Scientist: The target is a DUF424 domain-containing protein: MPQLRIRHTQGETLVTICDEELIGEKFEEGELKLEVKNSFYEGKEASVEECINALKEATIANLVGSIVKHAIKAQIINPKNVLRIQDVPHAQMARL

The starting nanobody, numbered sequentially like the target, is: EVQLVESGGGVVQPGRSLRLSCAASGFELLFYNMHWVRQAPGKGLEWIGNIRIFLSPNYNPSLKSLVTISRDDSTNTLYLQMNSLRAEDTAIYYCARSRGYSPRYRDGLDYWGKGTLVTVSS

The two are predicted to dock like this:
Amino acid sequence: MPQLRIRHTQGETLVTICDEELIGEKFEEGELKLEVKNSFYEGKEASVEECINALKEATIANLVGSIVKHAIKAQIINPKNVLRIQDVPHAQMARL
Amino acid sequence: EVQLVESGGGVVQPGRSLRLSCAASGFELLFYNMHWVRQAPGKGLEWIGNIRIFLSPNYNPSLKSLVTISRDDSTNTLYLQMNSLRAEDTAIYYCARSRGYSPRYRDGLDYWGKGTLVTVSS
Repeated sequence: MPQLRIRHTQGETLVTICDEELIGEKFEEGELKLEVKNSFYEGKEASVEECINALKEATIANLVGSIVKHAIKAQIINPKNVLRIQDVPHAQMARL
Repeated sequence: EVQLVESGGGVVQPGRSLRLSCAASGFELLFYNMHWVRQAPGKGLEWIGNIRIFLSPNYNPSLKSLVTISRDDSTNTLYLQMNSLRAEDTAIYYCARSRGYSPRYRDGLDYWGKGTLVTVSS
């Protein structure tokens, strides 16, 4: 149930991927707060395979939820760079 | 054209508060990690904090009780609220952009504003 959004701007391919059920939600743990804003992260439903293929083309990516473990398995995301807020994983990637 | 313009600096008395603004154009703030950095006279750069997609701001631990970073999506503007200002907070304050996570913040900052001077003086 990932939501995938791809944007092309100024030589960047910007990919955001978030579980549908997390969009619009807020998560807090201590001082760390995660807010998944609807207006910016709503995309279209995509399979895990589609999401991984999009990430291979991305120059900047932001991931929230179940896709993070798949991106780690595909060696796109270093597991040491994953933040967890109320067990919701979040990761960012930028290619040079 | 990517452009960052800071404003709101000036002379302020110790103990007072000040809010700095950073107007961004040529890109949407929400797709990038945004940072505040300062440089006191004769010193190196000191990272204040950043605001990231989906996340609450992250702060330099030595400053976190004194500062708040926020943004206004409708005006594409980044803010730095500073409270209980001290003479040691005198510095040029810069906003800067990064594309994503970087182990070294300086390596990831691709655009900087011109800076705005804050002088804390009685």

Colleague: Every structure and outcome here reflects a computed view of the interface rather than a laboratory measurement.

Scientist: What do the binder edits F27L and L55F do?

Colleague: Phe27 in CDR1 has no steady contact, while Leu55 in CDR2 rests against target Leu34 and His90. The design ranks worse, so the start remains the baseline. No reliable pose emerges to show which edit is responsible.

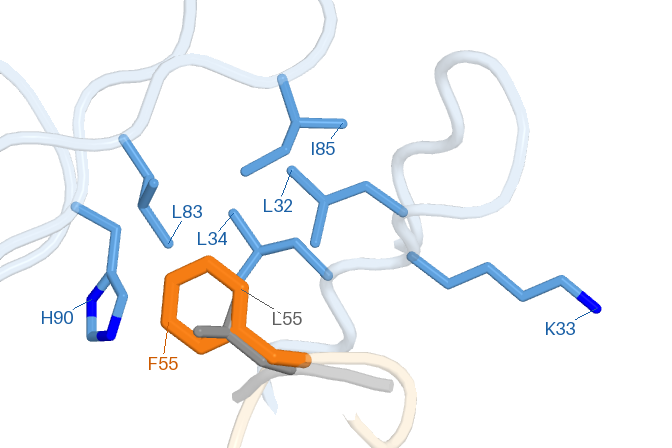
L55F is overlaid on the earlier pose near target Leu34 and His90, with the old side chain gray, the new orange and target residues blue. In every panel, a dashed line is a polar contact in that particular model; only those that persist from model to model count as bonds in the text.

Scientist: How about F54D with Y101P?

Colleague: Phe54 in CDR2 touches target Leu34, Val36, Tyr41 and Val64, and Tyr101 in CDR3 meets target Asn81. This pair scores below the baseline, with no dependable pose. Putting a charge among hydrophobic neighbors may contribute.

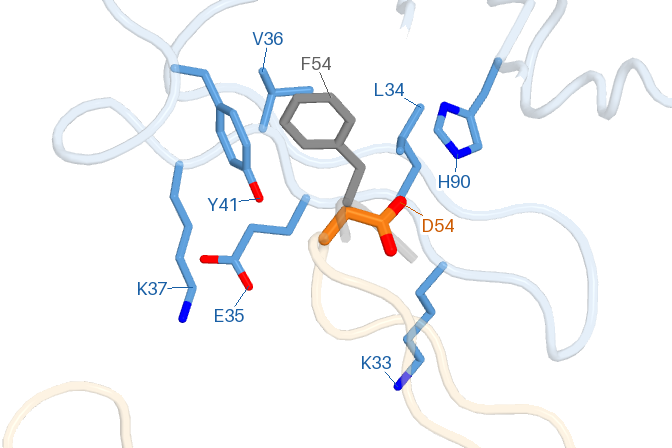
F54D is overlaid on the earlier pose beside target Leu34, Val36 and Tyr41.

Scientist: And G26I with G100P?

Colleague: Gly26 in CDR1 grazes target Gln10, and Gly100 in CDR3 has no consistent partner. The design ranks better and becomes the baseline. Ile26 makes only glancing contact, but Pro100 sits against target Ile60, Gln92 and Ala94. Its ring plausibly adds packing while stiffening the loop, though this design doesn't separate the edits.

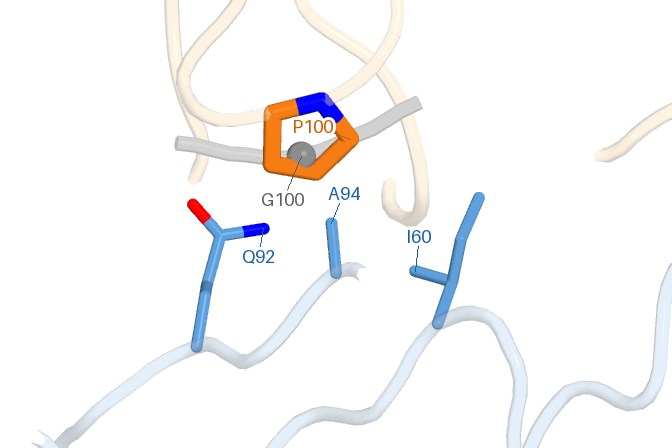
G100P is shown with target Ile60, Gln92 and Ala94.

Scientist: What happens with F31L and Y101F?

Colleague: Phe31 in CDR1 contacts target Arg7, Leu14, Thr16 and Phe40. Tyr101 lies against target Asn81, Gln92 and Met93, hydrogen-bonding to that glutamine's backbone. The combination is predicted to be very harmful, and its pose is uncertain. Leucine may cover too little of the ring's patch, but either edit could matter.

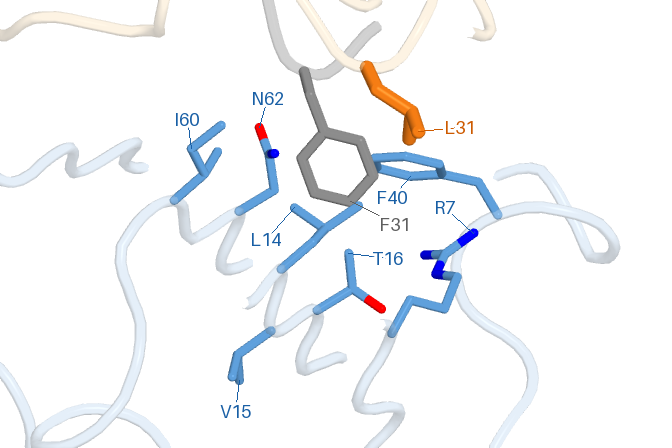
F31L appears among target Arg7, Leu14, Thr16 and Phe40.

Scientist: What about F31Q with R99Y?

Colleague: Phe31 occupies that same patch. Arg99 in CDR3 forms a salt bridge with target Glu12 and hydrogen bonds to the backbone of target Thr59 and Arg95. This design scores far below the baseline and has no trustworthy pose. Glutamine is polar and tyrosine cannot form the salt bridge, so two anchors may go together.

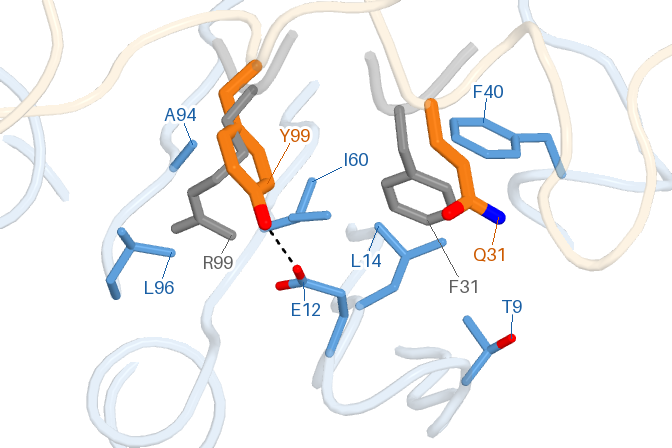
F31Q and R99Y are drawn with target Glu12, Leu14, Phe40 and Ile60.

Scientist: Suppose S56T accompanies Y101F?

Colleague: Ser56 in CDR2 hydrogen-bonds to target Glu31, and Tyr101 to the backbone of target Gln92. The pair is computed to be favorable, and both edits carry forward. Thr56 only brushes target Glu31. Phe101 gives up its hydrogen bond but adds target Ala94, suggesting packing matters more here than the hydroxyl. Elsewhere, Phe31 gains target Val15 and Asn62, and the binder's Leu30 backbone bonds to that asparagine. F31L now looks the likelier problem in the earlier pairing with Y101F.

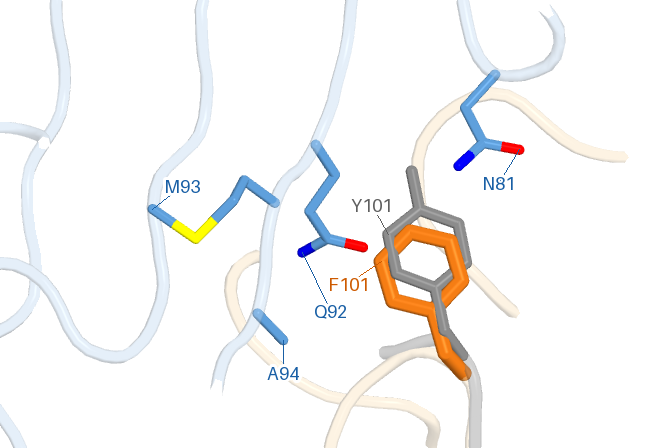
Y101F is shown beside target Asn81, Gln92, Met93 and Ala94.

Scientist: How do F54V and F101Y fare?

Colleague: Phe54 now lies on target Leu34, His90 and Ala91, and Phe101 on target Asn81 and Gln92 through Ala94. The design ranks worse. Val54 gains a backbone bond with target Lys33 but misses Ala91, while Tyr101 regains its hydrogen bond but loses target Met93 and Ala94. The bonds apparently don't repay the lost packing.

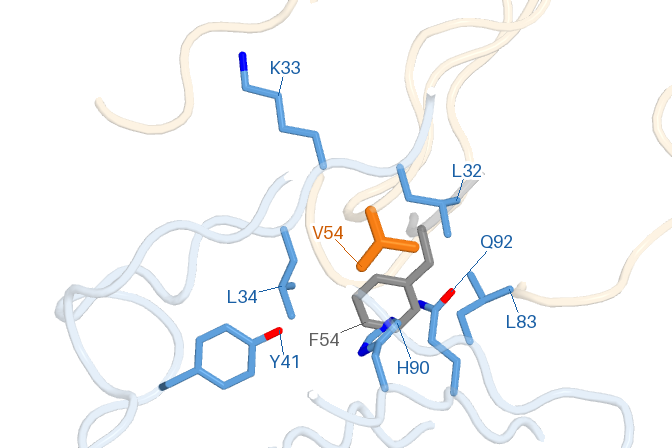
F54V appears with target Lys33, Leu34 and His90.

Scientist: What does Y32G do alone?

Colleague: Tyr32 in CDR1 leans on target Ile60. Replacing it is computed to be strongly unfavorable, and the binder can't be placed with confidence. Glycine removes the ring and probably loosens the loop carrying Phe31.

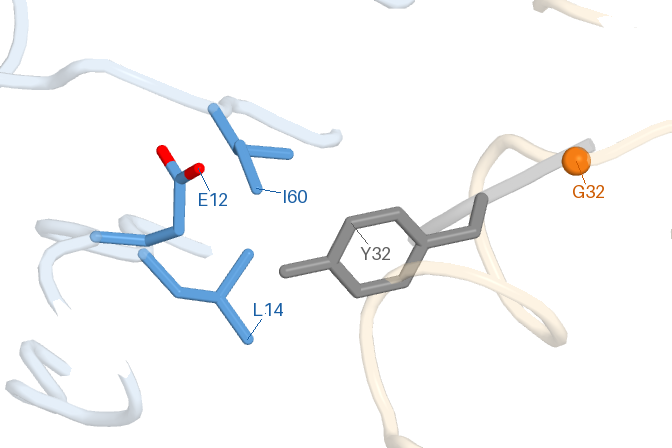
Y32G is drawn near target Glu12, Leu14 and Ile60.

Scientist: And F31Y with F54D?

Colleague: Phe31 spans a broad patch including target Leu14, Val15, Phe40 and Asn62, and Phe54 covers target Leu34, His90 and Ala91. This design scores below the baseline. The binder shifts, bringing Tyr31 toward target Thr9 and Glu12, and Asp54 to target Phe40 and Tyr41. Both new groups may be too polar for the original sites.

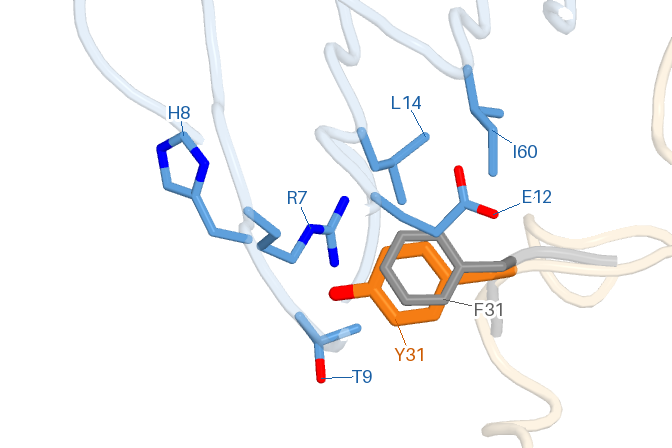
F31Y is shown near target Thr9, Glu12 and Leu14, with the old binder overlaid on the new pose.

Scientist: What of L30I with I53L?

Colleague: Leu30 in CDR1 touches target Phe40 and bonds through its backbone to target Asn62. Ile53 in CDR2 skims target Tyr41, Asn62 and Gln92. The design ranks far worse, without a credible pose. Side-chain branching may matter, but there are no new contacts to explain the result.

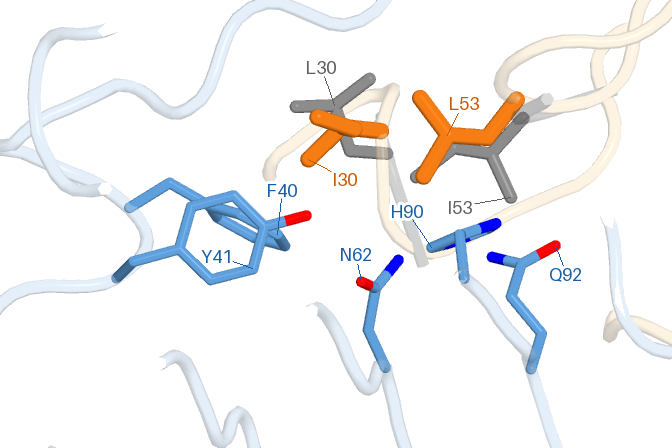
L30I and I53L appear beside target Phe40, Tyr41 and Asn62.

Scientist: How does F31S with Y32R compare?

Colleague: Phe31 fills its broad patch and shares target Ile60 with Tyr32. These edits are predicted to be very harmful together. The pose is unresolved, plausibly because a small polar residue and a charged one cannot replace two packing rings.

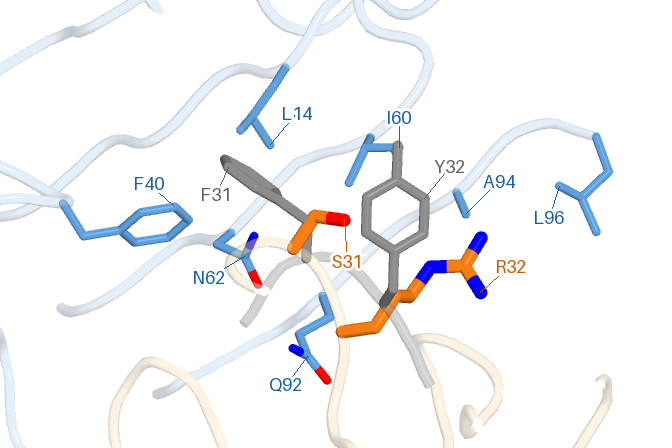
F31S and Y32R are drawn with target Leu14, Phe40 and Ile60.

Scientist: And Y32F with P100N?

Colleague: Both old residues contact target Ile60, and Pro100 also reaches target Gln92 and Ala94. The design scores far below the baseline. Phe32 keeps its contact, whereas Asn100 has no stable partner. That points toward the lost proline, without clearing the tyrosine edit.

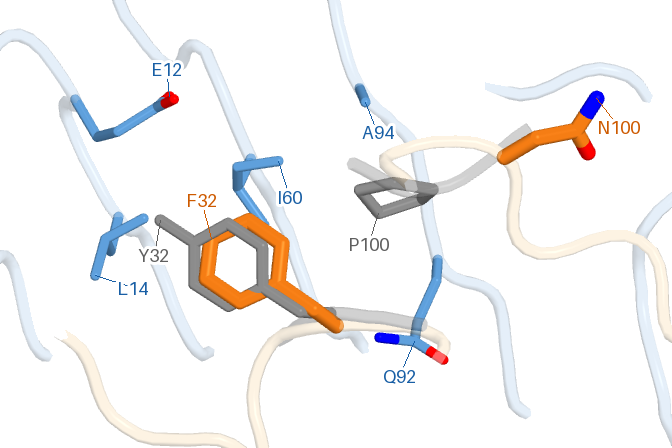
Y32F and P100N are shown near target Ile60, Gln92 and Ala94.

Scientist: What follows from E28D with P100G?

Colleague: Glu28 in CDR1 rests on target Phe40, and Pro100 on target Ile60, Gln92 and Ala94. The pair is computed to be highly unfavorable. The pose moves, Asp28 loses steady contact, and Gly100 only grazes the target. Shorter reach and a more flexible loop could both contribute.

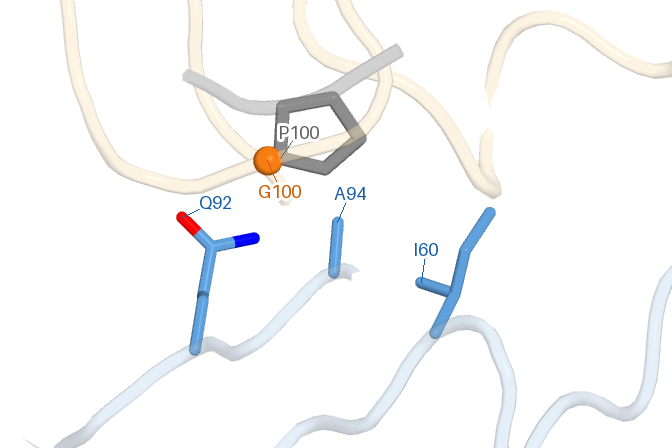
P100G appears with target Ile60, Gln92 and Ala94.

Scientist: What about I26G by itself?

Colleague: Ile26 has just a faint contact with target Thr9. Restoring glycine scores above the baseline, so the edit is kept. Gly26 brushes target Gln10, and Phe54 gains target Leu83, though the local contacts don't explain the improvement. This supports G100P as the useful half of its pairing with G26I.

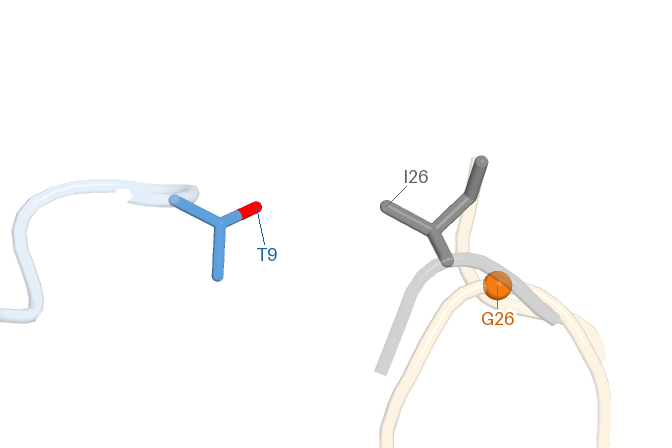
I26G is shown beside target Thr9.

Scientist: How about E28T with F54D?

Colleague: Glu28 meets target Phe40, while Phe54 nestles among target Leu34, Leu83, His90, Ala91 and Gln92. The design ranks worse. In a shifted pose, Thr28 has no lasting contact and Asp54 hydrogen-bonds to target Tyr41. Aspartate probably suits the ring's largely hydrophobic site poorly.

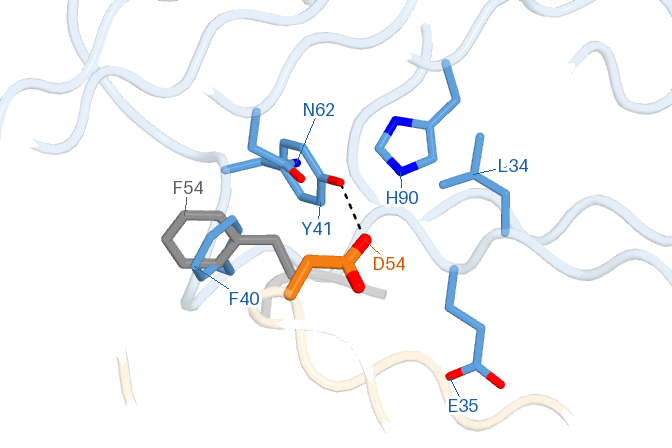
F54D is drawn near target Phe40 and Tyr41, with the old binder overlaid on the new pose.

Scientist: And P100Y alone?

Colleague: Pro100 still sits on target Ile60, Gln92 and Ala94. With tyrosine, the design ranks far worse. The binder shifts, and Tyr100 retains only target Ala94. Since designs with glycine and asparagine also trail, proline's compact, rigid shape seems to be what fits.

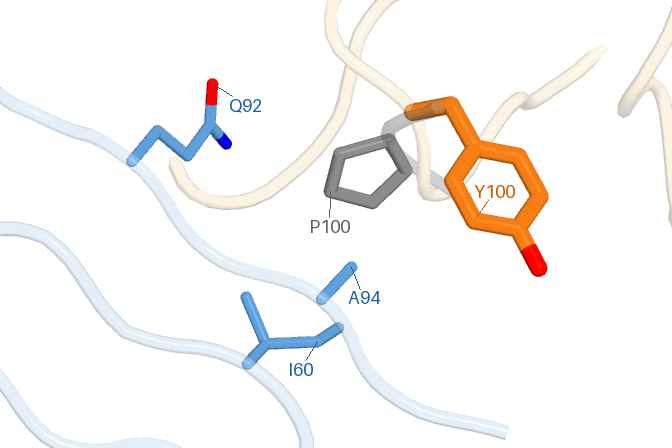
P100Y appears beside target Ile60, Gln92 and Ala94.

Scientist: What do R52W and F54D give?

Colleague: Arg52 in CDR2 has no steady partner, and Phe54 occupies the site around target Leu34, Leu83 and His90. The pair is predicted to be harmful. As the pose changes, Trp52 reaches target Leu83 and His90, and Asp54 again bonds to target Tyr41. Several CDR1 contacts disappear, so tryptophan seems not to make up for the missing phenylalanine.

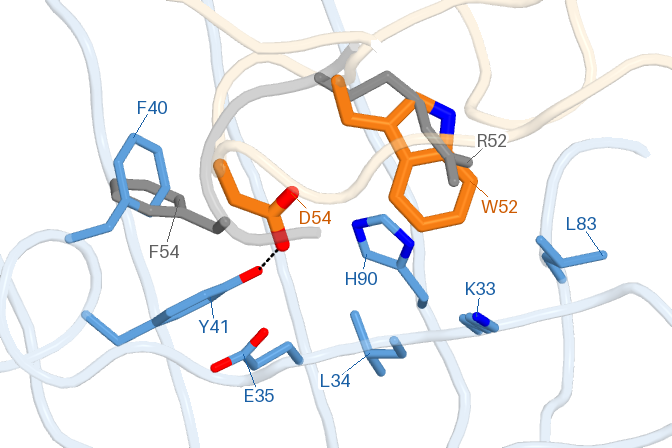
R52W and F54D are shown with target Tyr41, Leu83 and His90, with the old binder overlaid on the new pose.

Scientist: Which design ranks best overall?

Colleague: The one carrying S56T, G100P and Y101F, which scores far above the start and has a confidently predicted interface: EVQLVESGGGVVQPGRSLRLSCAASGFELLFYNMHWVRQAPGKGLEWIGNIRIFLTPNYNPSLKSLVTISRDDSTNTLYLQMNSLRAEDTAIYYCARSRPFSPRYRDGLDYWGKGTLVTVSS

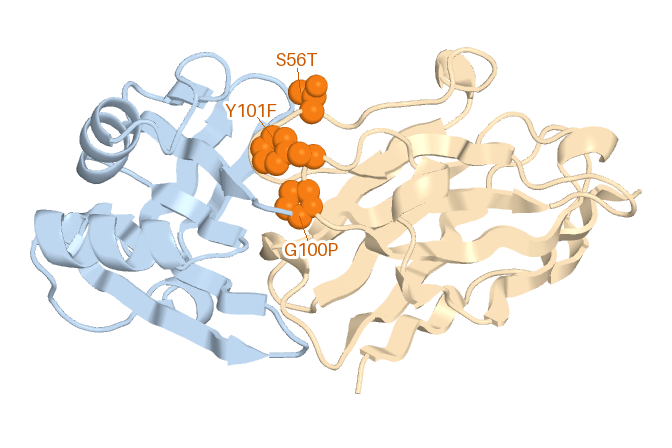
The whole final complex shows the target in pale blue, the binder in pale orange and side chains that differ from the start as orange spheres.

Scientist: So what does this target want from a binder?

Colleague: The predictions favor nonpolar rings against its strands: binder Phe31 around target Leu14 and Asn62, binder Phe54 around target Leu34 and His90, and binder Phe101 along target Gln92 to Ala94. They also favor an aromatic residue at binder position 32 and proline at 100, both against target Ile60. Binder Glu28 and Leu30 cover target Phe40, and binder Arg99 supplies a positive charge for target Glu12.

They disfavor replacing Pro100, stripping the ring from position 32, or putting isoleucine at 26, each shown by a single edit. Smaller or more polar residues at binder positions 31 and 54 also look worth avoiding, although that evidence comes from paired edits.